# Antibody side chains at a helical site on CdiI

A glutamine, able both to donate and to accept hydrogen bonds, sits between a tyrosine and a lysine on a helix of our target, a CdiI immunity protein domain-containing protein from Chryseobacterium. The binder is an antibody Fv.

Target sequence: MSFEKDFPRLVQFFGAYFPDADFEDLTDEEIVSEYVSKHKKYDNYQKIIQLIKDIEKLINNIDYYWEEVGDEANRYFENSQDALKWLNMIKKELEK

Starting Fv: VH: QVQLVQSGAEVKKPGASVKVSCKGSGYTFKDYFVHWVRQAPGQRLEWIGEIYPERLLIKYNQKFKGRVTLTVDISASTAYMELSSLRSEDTAVYYCARLNGQEGTLQLDIWGQGTLVTVSS VL: DVVMTQSPLSLPVTPGEPASISCRSSQSLVDEFGDTYLNWYLQKPGQSPQLLIYGGSNRFSGVPDRFSGSGSGTDFTLKISRVEAEDVGVYYCMQNSNGVVTFGQGTKVEIK

Structure prediction before any mutation:
């Protein structure tokens, strides 16, 4: 799978944190904020920085991968711009 | 080719400071943490700290906090480690190394050649 | 801090024979995604450390397949299936699971 080979950490992250949709507990923003809080507690910024860099690379190629992003994150995107807006939100929450 | 090249050996007196440089080439310097590790004669590797150039994120081993300063010059693709108030116990080879997060793990994949710092009593 | 304990600290070997080095951590090196933050390095005489194994079991590029890593949680093993003269040096395990890097004591492998 080209997406899995090019973005293995993002596949793991999406699979672990955005499985089947479940809005009762957390929004997507809250999911990422909790991830950041856990890793900041352990002073483990290297993992957060690596995810940010992977998202930047994906954003630069989003027209090619946007459907696979939706599949891996269990999200429906209308088009690549829709996926781009979602990824920019994820990146912004990781950067906090 | 990806490499890290360090400044040459130093001989210092107790109480002085030393500043070791580490120049990266063959990769985008600002995108990778640089770690500093030392090895006293006959001893294990000892982590000193890390710096992420793009965001200036810096962390020190608590053992060295207050005596070590890590800096970078992104335009020169160079990291620096300065150690002050030198003692004979600081005699060691000092290494820089690049952190790579390939496959979700964090490994020091490329190391500099090492810089011998000798603190004469 | 995570304490890394290697055994043995000295390992004389006969060329062509297998070798095994143990590394134990004071806490789990596996995160919530199942990633393992245990790496193995070889420092040959007079050289910088070089990466052999990352993530517990993945061989770094150019590392011969006679080197293998295994284990999980807190117990890890590096194996050399057939030791060669060029394999002499000090082997270190390293962890980076919690933002503080720690190394084992090292295992000196030498030809007897």

All structures and outcomes here are computed, with no affinity measurements behind them. Binder residues are marked VH or VL and numbered sequentially along each chain; unmarked residues belong to the target. Each step is compared with the parent sequence, meaning the best design so far.

## 1. VH D31E/G104V

Predicted affinity is far higher with these swaps. The starting Fv has no reliably modelled binding mode. Now VH Val104 in CDR-H3 rests against target Pro8, Arg9 and Gln12, with a backbone hydrogen bond to Arg9, while VH Glu31 in CDR-H1 makes one to Lys53.

Valine adds nonpolar surface and restricts a backbone that glycine leaves flexible, though this step alone cannot divide the credit. Both swaps carry forward.

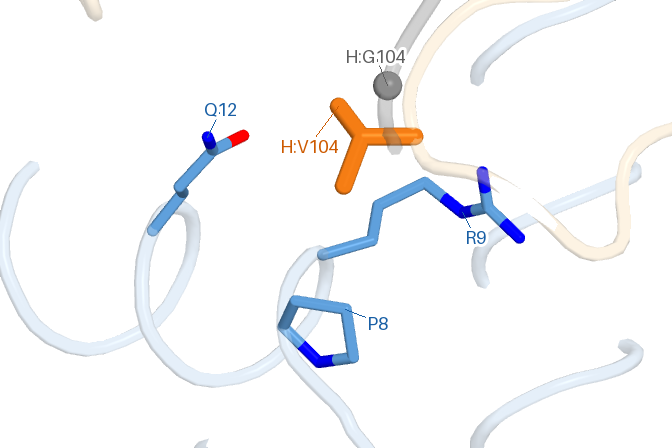
VH G104V beside Pro8, Arg9 and Gln12, with the old side chain gray, the new one orange and target residues blue. Here and below, any dashes link polar atoms that lie close in one sampled model; some don't hold up in repeat predictions, and the text doesn't count them.

## 2. VH L99I

This swap is predicted to be very harmful. VH Leu99 in CDR-H3 lies against Gln46, and with isoleucine the Fv can no longer be placed with confidence. The two side chains are equal in size, so branching nearer the backbone probably spoils the fit. Leucine stays.

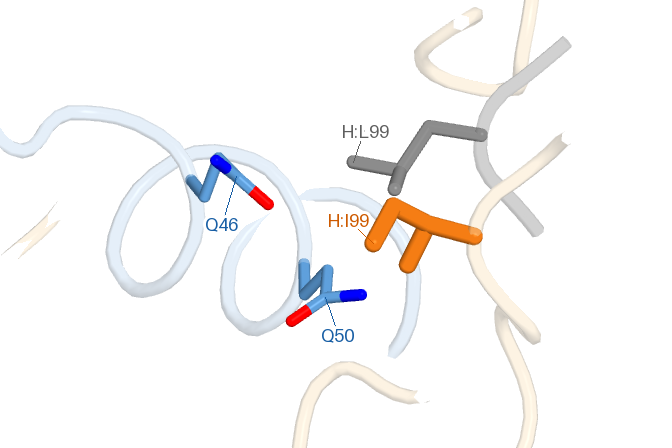
VH L99I with target Gln46 and Gln50.

## 3. VH Y32V/Y52G

The pair gives much lower predicted affinity. In the parent sequence, VH Tyr52 in CDR-H2 covers Ile49, while VH Tyr32 in CDR-H1 only grazes Lys53. The variant yields no dependable complex. Stripping a ring from a hydrophobic partner is a plausible cause, but either swap could contribute, and both tyrosines remain.

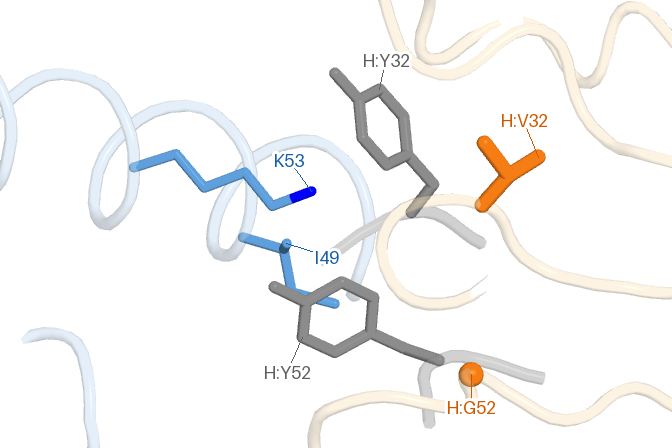
VH Y32V/Y52G with target Ile49 and Lys53.

## 4. VH V104D

Predicted affinity falls sharply. Where valine fits against Pro8, Arg9 and Gln12, aspartate merely brushes Pro8 and Arg9. The Fv shifts: VL Phe33 meets Tyr17, but VH Glu50 loses its hydrogen bond and packing with Gln46, and VH Arg55 leaves Ile52.

A nearby arginine does not guarantee a salt bridge, and the carboxylate probably favors water over this patch. Valine is kept.

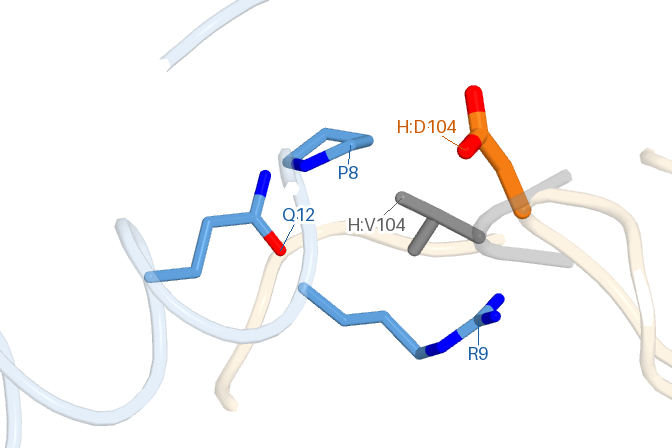
VH V104D near target Pro8, Arg9 and Gln12.

## 5. VH E50D

Shortening this CDR-H2 acid is predicted to be harmful. Aspartate still hydrogen-bonds to Gln46 but lacks glutamate's packing against it. VH Arg55 also parts from Ile52, VH Val104 from Pro8 and VH Leu106 from Gln50. The extra methylene may let the bond form while the other loops stay seated, and glutamate is retained.

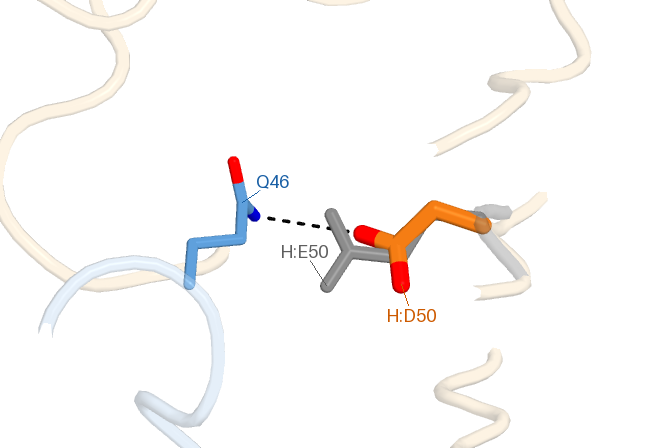
VH E50D beside target Gln46.

## 6. VH R55Y

With tyrosine here, predicted affinity is lower. VH Arg55 in CDR-H2 lies along Ile52 and Glu95 and forms a salt bridge with the latter. Tyrosine hydrogen-bonds to Glu95 and leans on Ile49 instead, while VL Tyr37 gains a hydrogen bond to Lys47. These contacts apparently fall short of arginine's in this background, so the swap is dropped.

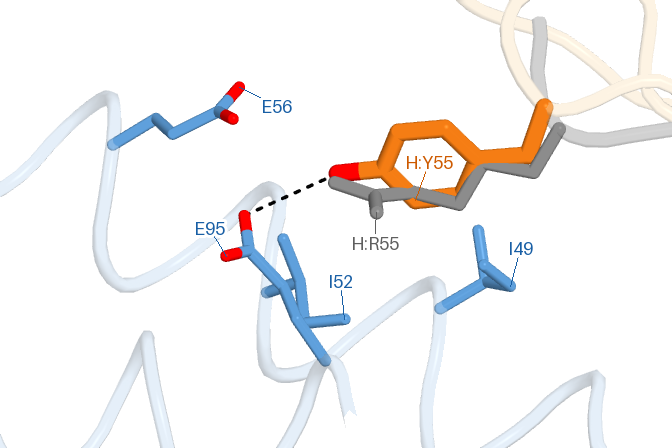
VH R55Y among target Ile49, Ile52, Glu56 and Glu95.

## 7. VH V104P

Proline lowers predicted affinity. It keeps valine's packing against Arg9 but gives up Pro8, Gln12 and the backbone hydrogen bond. VH Glu50 loses its bond to Gln46, and VH Arg55 its contact with Ile52.

New hydrogen bonds appear, from VH His35 to Gln46 and, through backbone, from VH Gln102 to Arg9 and VH Glu103 to Gln50. Proline's rigid ring may reshape the loop at a cost these cannot repay. Valine stays.

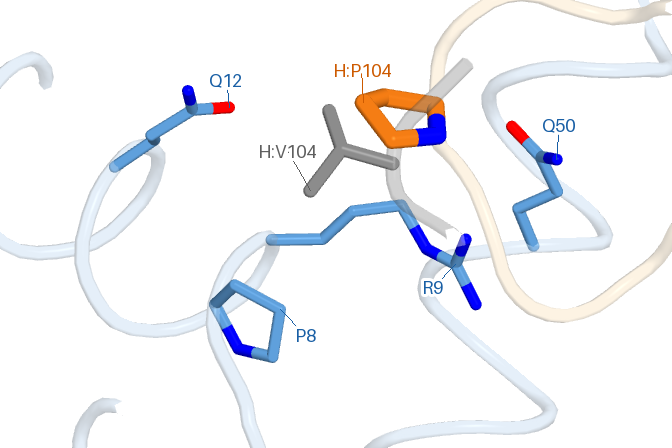
VH V104P with target Pro8, Arg9, Gln12 and Gln50.

## 8. VL L29V/D35N

These CDR-L1 swaps are predicted to be helpful. VL residue 29 has no lasting target contact in either form, and VL Asn35 hydrogen-bonds to Gln12 just as aspartate does. Elsewhere, VH Arg55 loses Ile52.

The contacts do not explain the gain, and neither swap can be credited alone. Both enter the parent sequence.

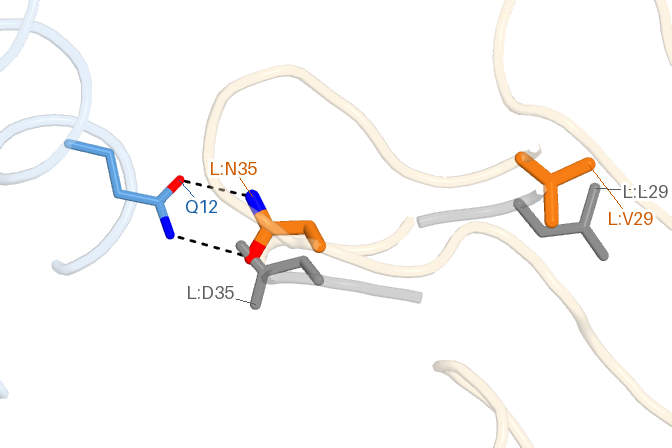
VL L29V/D35N with target Gln12.

## 9. VH H35D/L106K

Predicted affinity is far lower for this pair. VH His35 in CDR-H1 lightly touches Gln46, and VH Leu106 in CDR-H3 sits against Gln46 and Gln50. After the swaps, no convincing arrangement emerges. Charged groups are costly to remove from water, which may matter at either position. Neither swap is kept.

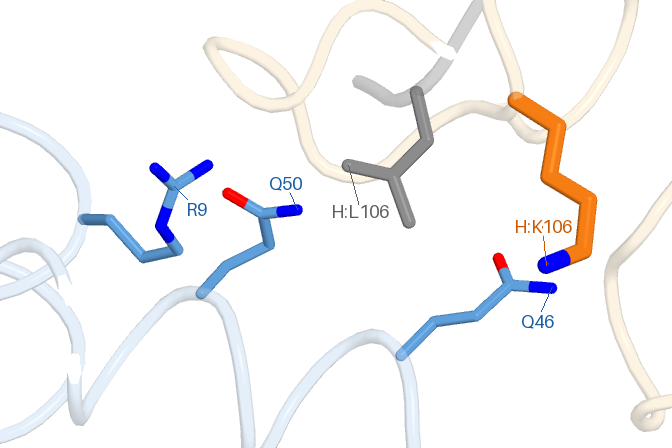
VH L106K, with the variant overlaid on the parent sequence's pose, near target Arg9, Gln46 and Gln50.

## 10. VL N98D

This CDR-L3 swap is predicted to be harmless, with no clear gain. Asparagine skims Tyr42 and Asn44, and aspartate skims only Asn44. Such a peripheral position probably leaves the new charge in water. The parent sequence keeps asparagine.

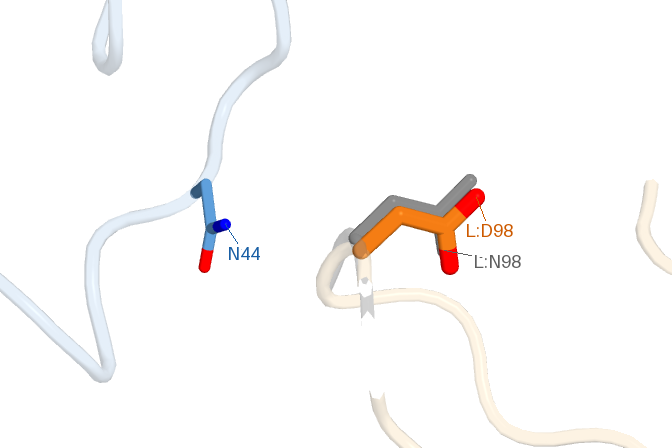
VL N98D beside target Asn44.

## 11. VL N35Y

A large drop in predicted affinity follows this swap. Tyrosine presses against Gln12 but loses asparagine's hydrogen bond to it, and VH Leu106 trades Gln50 for Lys47. The ring seems a poor substitute for a compact polar group, and its bulk may disturb CDR-H3. Asparagine remains.

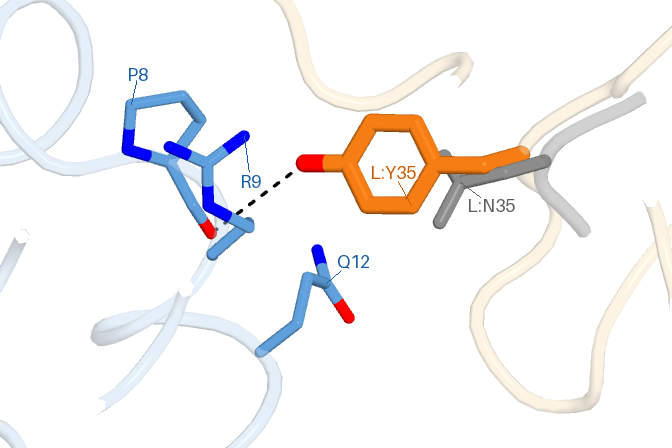
VL N35Y near target Pro8, Arg9 and Gln12.

## 12. VH E31D

Predicted affinity is about the same when this position returns to aspartate. The backbone hydrogen bond to Lys53 fades to a glancing contact, so it appears to contribute little. This suggests that VH G104V supplies most of the gain in step 1, although the background now differs. Glutamate stays.

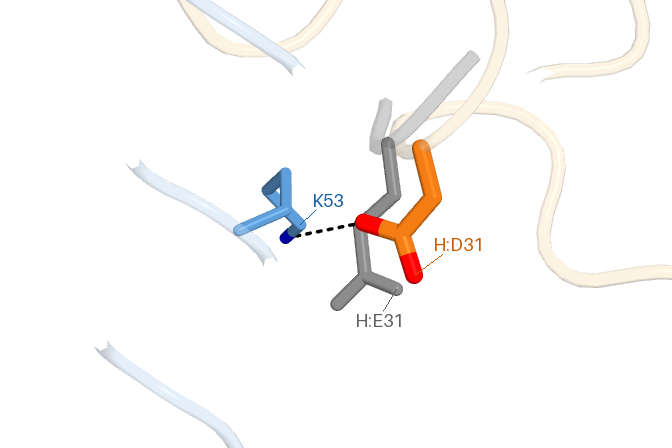
VH E31D beside target Lys53.

## 13. VL N35L

Leucine is predicted to be strongly harmful. It cannot replace asparagine's hydrogen bond and hardly reaches Gln12. VH Leu106 moves from Gln46 and Gln50 to Lys47, VH Arg55 loses a salt bridge to Glu56, and VH Phe33 picks up Tyr45.

Leucine is much nearer asparagine in size than tyrosine is, so the missing bond explains both results better than bulk alone. The swap is discarded.

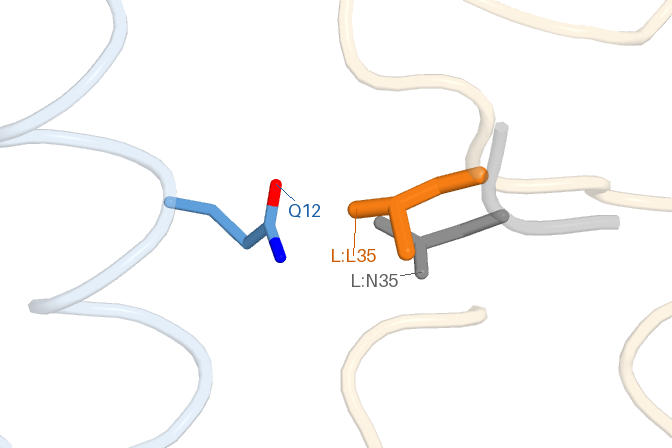
VL N35L beside target Gln12.

## 14. VH R55Y

On the current parent sequence, this swap leaves predicted affinity essentially unchanged. Arginine forms salt bridges with Glu56 and Glu95 and lies against Glu95, whereas tyrosine settles on Ile49.

Unlike in step 6, arginine has no Ile52 contact to lose, which might explain the milder result. The cost of a swap can depend on its background. Arginine is retained.

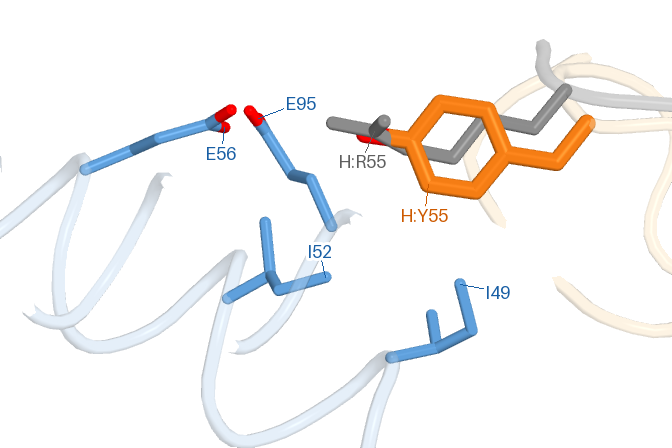
VH R55Y with target Ile49, Ile52, Glu56 and Glu95.

## 15. VH F33Q/L99T

Together these swaps make predicted affinity much lower. VH Phe33 in CDR-H1 spans Gln46 and Ile49, and VH Leu99 also abuts Gln46. The variant has no trustworthy placement on the target.

Smaller, more polar side chains probably dismantle the nonpolar wall around the glutamine. Given step 2, the change at VH 99 could suffice alone. Neither carries forward.

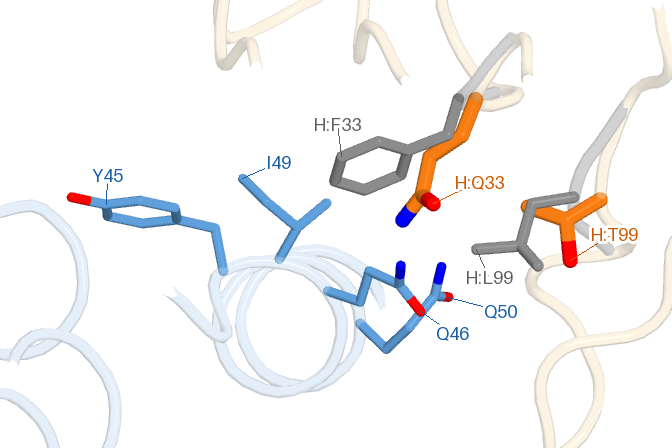
VH F33Q/L99T, with the variant overlaid on the parent sequence's pose, near target Tyr45, Gln46, Ile49 and Gln50.

## 16. VL Y37E

Predicted affinity is higher with glutamate at this CDR-L1 position. Tyrosine rests against Lys47, whereas glutamate forms a salt bridge with it. Lys47 also gains a salt bridge from VL Asp31 and packing from VH Leu106, and VL Glu32 settles against Tyr17.

The lysine now has acids for its charged tip and leucine for its hydrocarbon stem, a likely source of the gain. The swap is adopted.

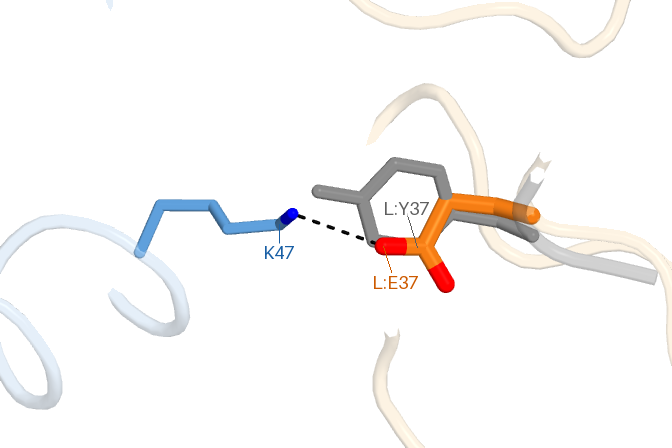
VL Y37E beside target Lys47.

## The resulting design and what the target wants

The best design overall carries VH D31E/G104V and VL L29V/D35N/Y37E. Its interface is confidently modelled, and its predicted affinity is far above that of the start.

Final Fv: VH: QVQLVQSGAEVKKPGASVKVSCKGSGYTFKEYFVHWVRQAPGQRLEWIGEIYPERLLIKYNQKFKGRVTLTVDISASTAYMELSSLRSEDTAVYYCARLNGQEVTLQLDIWGQGTLVTVSS VL: DVVMTQSPLSLPVTPGEPASISCRSSQSVVDEFGNTELNWYLQKPGQSPQLLIYGGSNRFSGVPDRFSGSGSGTDFTLKISRVEAEDVGVYYCMQNSNGVVTFGQGTKVEIK

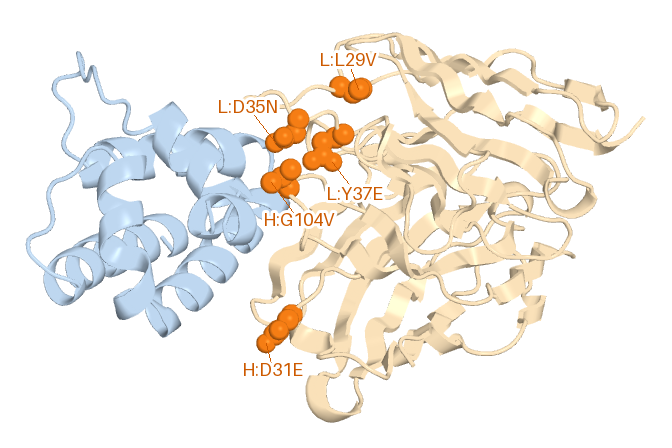
The whole final complex, with the target pale blue, the binder pale orange and side chains that differ from the start as orange spheres.

The predictions favor a close-fitting enclosure for target Gln46, with hydrogen bonds from VH Glu50 and VL Asn96 and nonpolar packing from VH Phe33, VH Leu99 and VH Leu106. Nearby, VH Phe33, VH Tyr52 and VH Leu57 cover Ile49. Of these, only VH 50 and VH 99 are tested singly, and they appear to need glutamate's reach and leucine's shape.

They also favor valine at VH 104 against Pro8 and Arg9, a compact hydrogen-bonding side chain at VL 35 for Gln12, and an acid at VL 37 for Lys47. Though never varied, VL Glu32 pairs with Lys38 in the model, and VL Phe33 covers Phe13, Ala16 and Tyr17.

VH 31 and VL 98 tolerate the conservative swaps tried, and VH 55 depends on context. The predictions argue against aspartate or proline at VH 104, tyrosine or leucine at VL 35, and shortening, rebranching or adding charge to the side chains around Gln46.